The target is a protein adenylyltransferase, and the binder is an antibody Fv. The site spans helices, strands and loops, mixing hydrophobic side chains with charged ones.

Target sequence: MENLTKEIILEEIEKNKQTLKKLGVKTLTLFGSFARDEQKKSSDIDFLVEFEEGRGLFDDYMGALHFLEELFNKKIDLVKPHLVKNALKPYILEGVKYDTKI

Starting design: VH: EVQLVQSGAEVKKPGSSVKVSCKASGGTFSDSAFSWVRQAPGQGLEWMGGISPKLGTINYAQKFQGRVTITADESTSTAYMELSSLRSEDTAVYYCARHHRPFFIEIESWGQGTLVTVSS VL: NFMLTQPHSVSESPGKTVTISCTRSSGNIDIYFVYWYQQRPGSAPTTVIYRDDERPSGVPDRFSGSIDSSSNSASLTISGLKTEDEADYYCQSADPSYDGLVFGGGTKLTVL

In silico complex, binder last:
């Protein structure tokens, strides 16, 4: 999608939340340049992902990654919280959070 | 100080299984995660999988899914890796590694390695 | 999943400086820590750099680590090269698809 914005990304996530839920996604947080409205045409989309307990290994993670890449036609950085450097956690927590739960 | 002592070298026939042990001393066993990493002769390091007793999780690298079984016994502070349906390509040194935290991220210490030779 | 690409070998004379690169094929290298291990023949690996640029106790200060965001790579730099530095060197980072580890292919350092 050309001219992607934070608002468009969040709308598309809402439209597709049942698919993300089937992939085991509990929460999805937009961070990085799109969350700050500083994106360029070449910018990757950065998401922090949390999966439901017992979910999020290879099939779930790759399924979510490929689904989001197809949905937005852009490279996705799909990041798990426990793998992130401590120094980056405050930056990520400023992101726009979307909860796929009820 | 944490130390990891592995079981001795083994010679196996193709099609059999091997189970390597890794006994940890020092620290609290359940507060760490444990990885298994192998190295074929003249080759690099290859992560096989690991276990996190505190989180109740076991993760396998895709290449080894279905052939490797990783377990732990908290009462003996010992981690195990069992590799089945052995082939000559499985000839390698098998290392256990203890992580600083219950996540597979930062390795704190390595076992001495266990040579497994698969020959007909 | 992703790869960490290292040169197969590097060589340099004693007293000189060598740099070993480690390029992450996908995902942002800035998000995940990079670790460096030294392995001498017949021995288990030992950590020489953790968390991008930190040295464990006992590792000489001529070993340093760095991150280059623009090339999506990490580097291990060894200055004042000594013959005892001749070893294999591996970078390692986290793989979010397995909650596990990826090692680089390894670099053989020869000190001429």
């Amino acid at each position: 999608m050309e001219n992607l914005t934070k608002e468009i990304i969040l709308e598309e996530i809402e439209k597709n939340k049942q698919t993300l839920k089937k992939l085991g996604v509990k929460t999805l947080t937009l961070f990085g340049s799109f969350a700050r409205d500083e994106q360029k045409k070449s910018s990757d989309i950065d998401f922090l992902v949390e999966f439901e307990e017992g979910r999020g290994l290879f099939d779930d993670y790759m399924g979510a990654l490929h689904f989001l890449e197809e949905l937005f036609n852009k490279k996705i950085d799909l990041v798990k919280p426990h793998l992130v450097k401590n120094a980056l956690k405050p930056y990520i927590l400023e992101g726009v959070k979307y909860d796929t739960k009820i | 100080e944490v130390q990891l002592v592995q079981s001795g070298a083994e010679v196996k026939k193709p099609g059999s299984s091997v189970k390597v042990s890794c006994k940890a001393s020092g620290g609290t066993f359940s507060d760490s995660a444990f990885s298994w990493v192998r190295q074929a002769p003249g080759q690099g390091l290859e992560w096989m999988g690991g276990i996190s007793p505190k989180l109740g999780t076991i993760n396998y690298a895709q290449k080894f899914q279905g052939r490797v079984t990783i377990t732990a016994d908290e009462s003996t502070s010992t981690a195990y890796m069992e590799l089945s349906s052995l082939r000559s390509e499985d000839t390698a040194v098998y290392y256990c590694a203890r992580h600083h935290r219950p996540f597979f991220i930062e390795i704190e210490s390595w076992g001495q390695g266990t040579l497994v030779t698969v020959s007909s | 999943n992703f790869m960490l690409t290292q040169p197969h070998s590097v060589s340099e004379s004693p007293g000189k400086t060598v740099t070993i690169s480690c390029t992450r094929s996908s995902g942002n290298i800035d998000i995940y820590f990079v670790y460096w291990y030294q392995q001498r023949p017949g021995s288990a690996p030992t950590t020489v750099i953790y968390r991008d640029d930190e040295r464990p106790s006992g590792v000489p200060d001529r070993f340093s680590g760095s991150i280059d965001s623009s090339s999506n790579s990490a580097s291990l730099t060894i200055s004042g090269l000594k013959t005892e530095d001749e070893a294999d060197y591996y970078c390692q980072s986290a793989d979010p698809s397995y909650d596990g580890l990826v090692f680089g292919g390894g670099t053989k350092l020869t000190v001429l």

Residues are numbered sequentially along each chain, not by an antibody scheme. Binder residues are marked heavy or light. All structures and binding effects here come from computed models of the complex, not from measurements. Each design mutates the running best, initially the starting design.

## Design 1

Heavy Ile105 rests against target Leu83, and light Asn28 grazes target Asp77. Light Asp99 forms a salt bridge with target Lys80 and a hydrogen bond with target His82. What does heavy I105V + light N28L + light D99R do?

Prediction: It ranks lower than the start, with no reliable binding pose. Arginine may repel target Lys80, but the three effects cannot be separated.

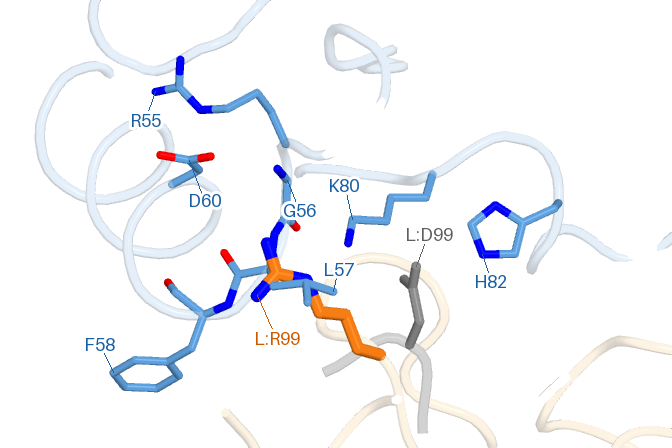
Light D99R overlaid on the earlier pose near target Leu57, Lys80 and His82, with the old side chain gray, the new one orange and target residues blue. The close-ups each come from a single predicted structure, whose polar contacts are dashed; the discussion ignores those that don't recur across predictions.

## Design 2

Light Asp52 forms a salt bridge with target Lys85. How does light D52N fare?

Prediction: Computed binding goes down, and the antibody's placement becomes uncertain. Asparagine is similar in size but neutral, which suggests that the charge matters.

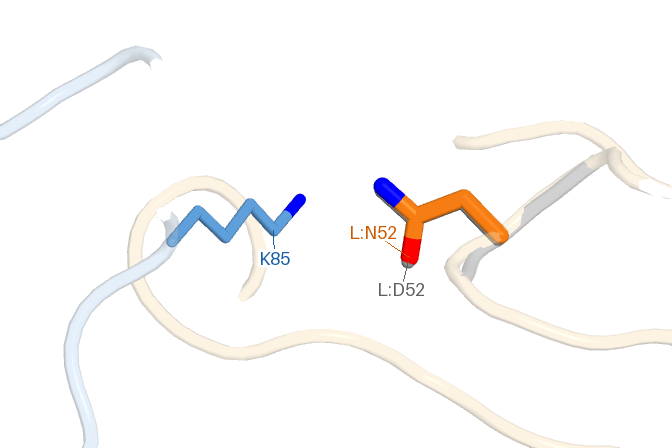
Light D52N overlaid on the earlier pose beside target Lys85.

## Design 3

Light Ile29 brushes target Lys85, and light Tyr32 lies against target Leu83. Light Ile31 nestles among target Val79, Val84 and Leu88, sharing a backbone hydrogen bond with Lys85. What follows from light I29W + I31Y + Y32V?

Prediction: The design scores below the start and has no dependable pose. Tyrosine may crowd the hydrophobic patch, though either other mutation could be responsible.

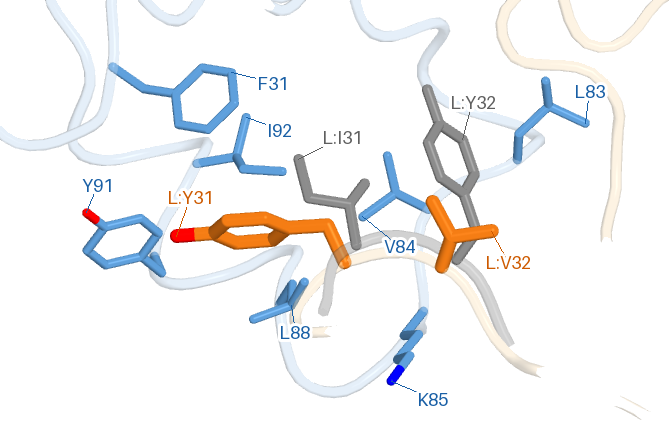
Light I31Y + Y32V overlaid on the earlier pose near target Leu83, Val84, Lys85 and Leu88.

## Design 4

Heavy Phe103 packs against target His82. What is the effect of heavy F103V?

Prediction: It is predicted to impair binding, leaving the contacts unresolved. Valine probably lacks the reach and flat surface needed to meet the histidine ring.

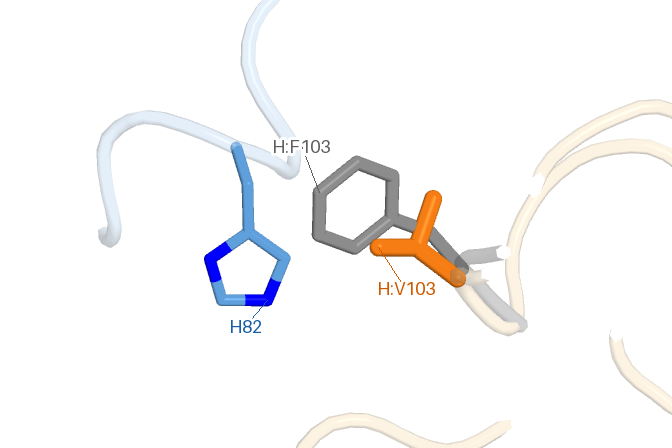
Heavy F103V overlaid on the earlier pose beside target His82.

## Design 5

Light Ser97 touches target Phe58 and Tyr61, and its backbone hydrogen-bonds to that of Phe58. Where does light S97V rank?

Prediction: It ranks lower than the start, without a trustworthy pose. A branched side chain may fit poorly where the two backbones come so close.

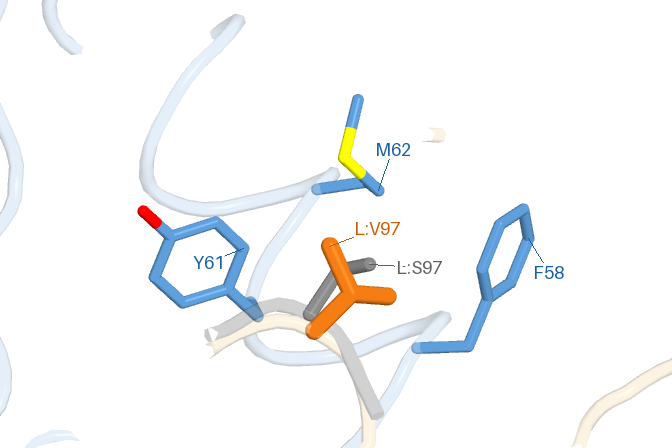
Light S97V with target Phe58, Tyr61 and Met62.

## Design 6

Light Ala94 sits against target Leu83. What happens with light A94D?

Prediction: A weaker binder is expected, and its position is uncertain. Burying a charge against leucine likely costs favorable interactions with water.

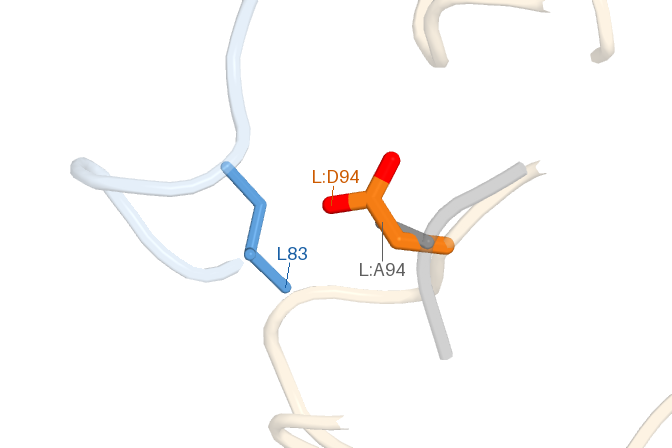
Light A94D overlaid on the earlier pose beside target Leu83.

## Design 7

Light A94N replaces the same alanine, next to target Leu83, with a neutral amide. How does it compare with the start?

Prediction: It also scores below the start, again without a reliable pose. Charge alone cannot explain both results, so this spot seems to prefer something small and nonpolar.

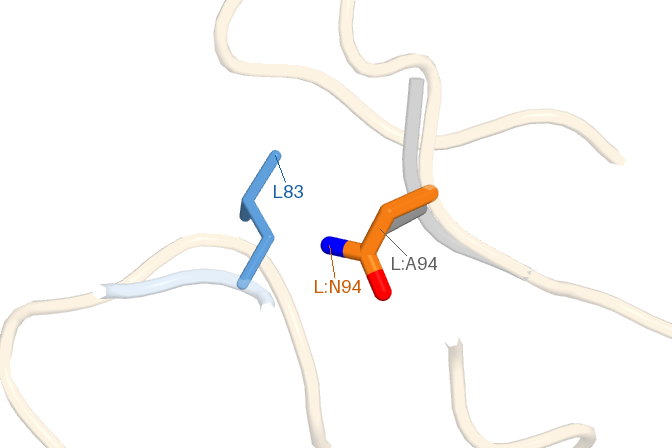
Light A94N overlaid on the earlier pose beside target Leu83.

## Design 8

Light Gly27 makes only glancing contact with target Asp77. Does light G27E matter?

Prediction: Computed binding falls, and no clear pose emerges. Glutamate may repel the aspartate, or the loop may need glycine's flexibility.

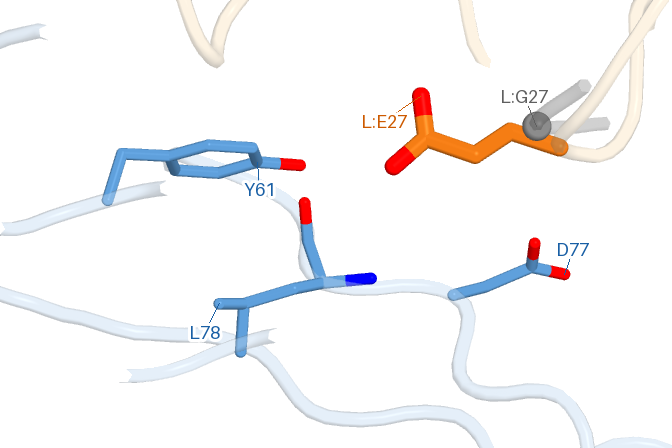
Light G27E overlaid on the earlier pose near target Tyr61, Asp77 and Leu78.

## Design 9

Light Phe33 lies against target Lys85. What does light F33E do?

Prediction: It scores far above the start and becomes the running best. Light Glu33 still contacts Lys85, and heavy Asn59 now meets target Leu57. A negative charge plausibly suits the lysine, although the model shows no salt bridge between them.

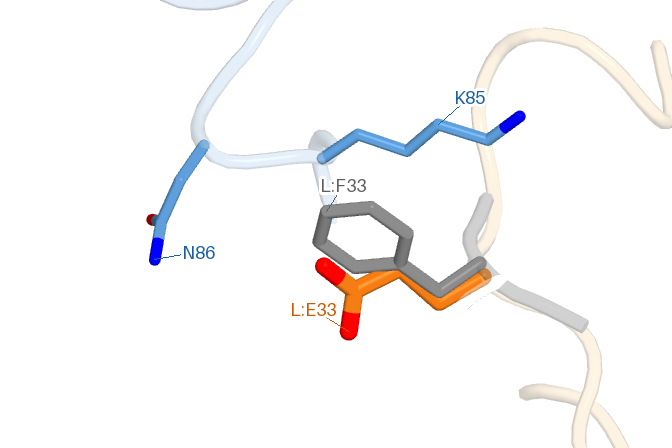
Light F33E with target Lys85 and Asn86.

## Design 10

Light Glu33 now rests on target Lys85. How does light E33R fare?

Prediction: It ranks far lower than the running best and cannot be placed reliably. Arginine probably repels the lysine, consistent with a preference for negative charge here.

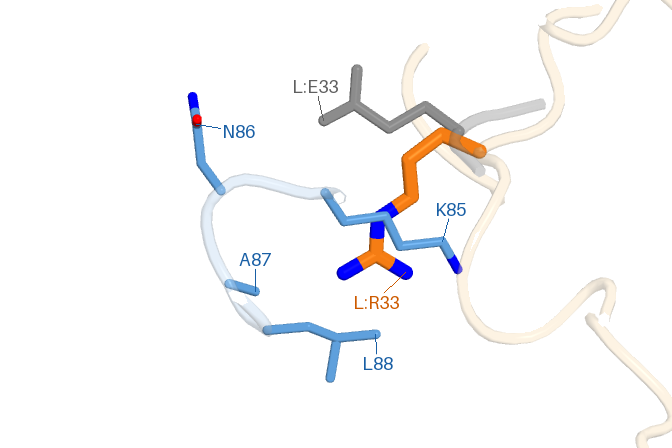
Light E33R overlaid on the earlier pose near target Lys85, Asn86 and Leu88.

## Design 11

Target Lys85 has a hydrogen bond to the backbone of light Asp30, a contact with light Glu33 and a salt bridge with light Asp52. What follows from light D30Y + E33D + D52Y?

Prediction: Computed binding drops sharply, and the pose is uncertain. Removing two acids and shortening a third may leave the lysine poorly paired, but no single mutation can be blamed.

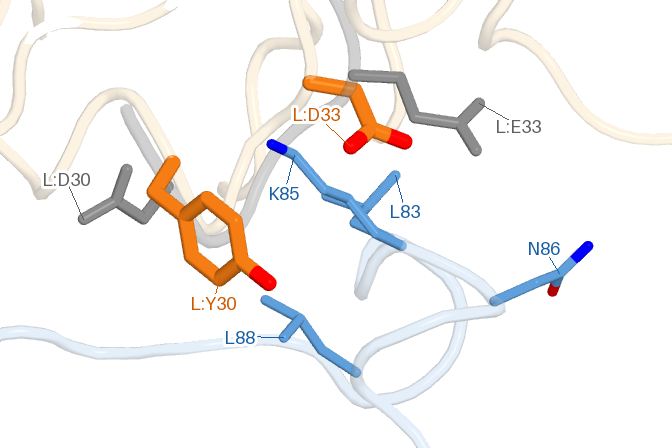
Light D30Y + E33D overlaid on the earlier pose near target Leu83, Lys85 and Asn86.

## Design 12

Light Pro96 packs against target Tyr61, and its backbone hydrogen-bonds to target Lys80. What happens with light P96L?

Prediction: The design is expected to be a much weaker binder. Leucine only skims Tyr61, the hydrogen bond disappears, and heavy Asn59 loses target Leu57. Proline's rigid ring probably holds the loop in a shape that fits.

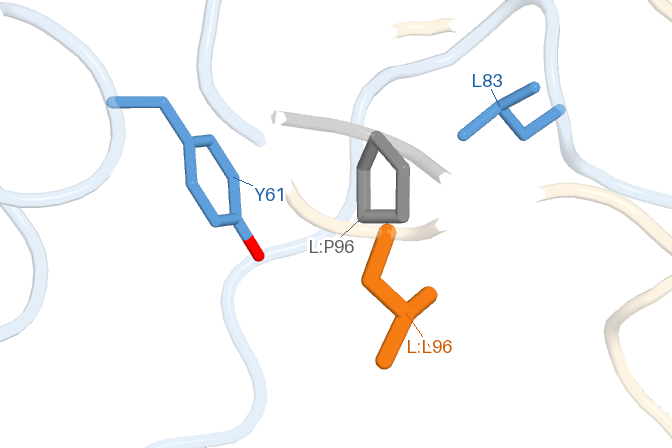
Light P96L with target Tyr61 and Leu83.

## Design 13

In the running best, light Asp99 touches target Leu57 and forms a salt bridge with target Lys80. What does light D99R do alone?

Prediction: It is predicted to impair binding severely, with no dependable pose. The likely cause is that attraction to the lysine turns into repulsion, perhaps worsened by arginine's bulk.

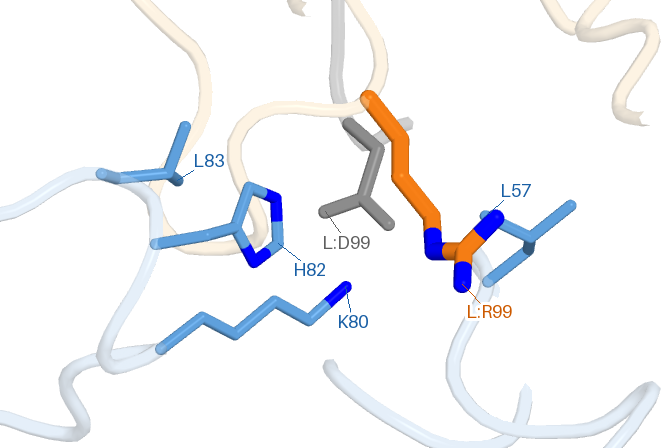
Light D99R overlaid on the earlier pose near target Leu57, Lys80 and His82.

## Design 14

Light Ile31 contacts target Val79 and Val84 while pairing its backbone with target Lys85. Where does light I31Q rank?

Prediction: It scores far below the running best, and its contacts are unresolved. Polar glutamine is presumably a poor partner for two valines.

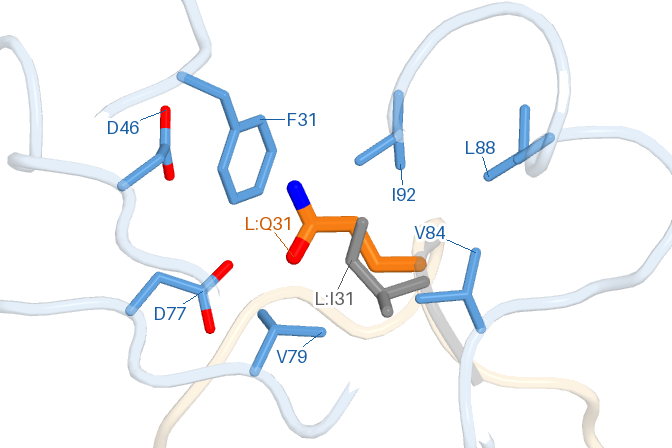
Light I31Q overlaid on the earlier pose near target Val79, Val84, Leu88 and Ile92.

## Design 15

Light Ser26 has no consistent contact with the target. What is the effect of light S26R?

Prediction: Computed binding goes up, and the mutation joins light F33E in the running best. Light Arg26 lies against target Leu65 and forms a salt bridge with target Glu69, while light Asp99 loses its contact with target Leu57. The gain probably comes from a long, positive side chain reaching a helix that serine cannot.

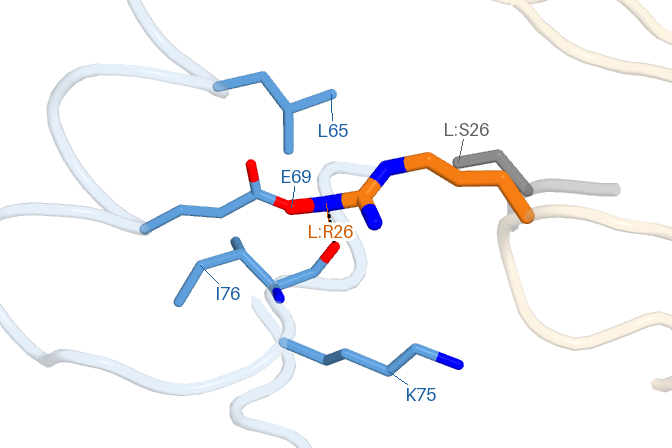
Light S26R with target Leu65, Glu69, Lys75 and Ile76.

## Design 16

Heavy Ile58 makes no lasting target contact, heavy Arg101 lies near target Lys89, and the backbone of light Asp30 hydrogen-bonds to target Lys85. How does heavy I58T + heavy R101G + light D30G fare?

Prediction: It ranks higher and becomes the running best. Neither heavy Thr58 nor heavy Gly101 consistently touches the target. Light Gly30 keeps the backbone hydrogen bond, and light Asp99 regains target Leu57. Relief of repulsion from target Lys89 is a plausible reason, but none of these mutations is tested alone.

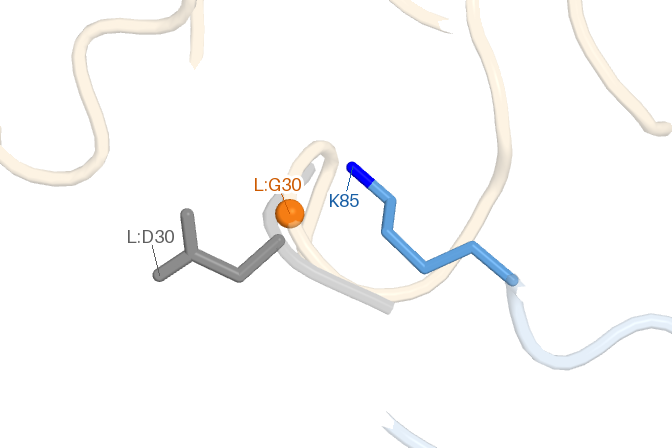
Light D30G with target Lys85.

## What the target wants

Design 16 is the overall best and ranks far higher than the start. It carries heavy I58T + R101G and light S26R + D30G + F33E, and its interface is modelled with confidence.

Final design: VH: EVQLVQSGAEVKKPGSSVKVSCKASGGTFSDSAFSWVRQAPGQGLEWMGGISPKLGTTNYAQKFQGRVTITADESTSTAYMELSSLRSEDTAVYYCARHHGPFFIEIESWGQGTLVTVSS VL: NFMLTQPHSVSESPGKTVTISCTRSRGNIGIYEVYWYQQRPGSAPTTVIYRDDERPSGVPDRFSGSIDSSSNSASLTISGLKTEDEADYYCQSADPSYDGLVFGGGTKLTVL

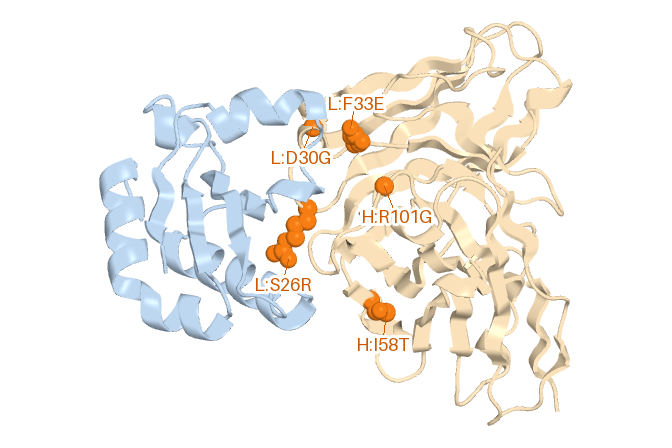
The whole final complex, with the target pale blue, the binder pale orange and side chains that differ from the start as orange spheres.

The predictions favor an interface carried mainly by the light chain, with charges that complement the target's. That means light Glu33 and Asp52 at target Lys85, light Asp99 at target Lys80, and light Arg26 at target Glu69.

They also favor closely fitted nonpolar contacts: light Ile31 against target Val79 and Val84, small light Ala94 against target Leu83, and aromatic heavy Phe103 against target His82. Rigid light Pro96 and small light Ser97 appear to support packing and backbone hydrogen bonds around target Phe58, Tyr61 and Lys80. At light position 30 the hydrogen bond uses the backbone, and glycine can supply it.

The models argue against positive charge near the target's lysines, loss of the acids that form salt bridges, polar replacements at light positions 31 and 94, and glutamate in place of light Gly27 beside target Asp77.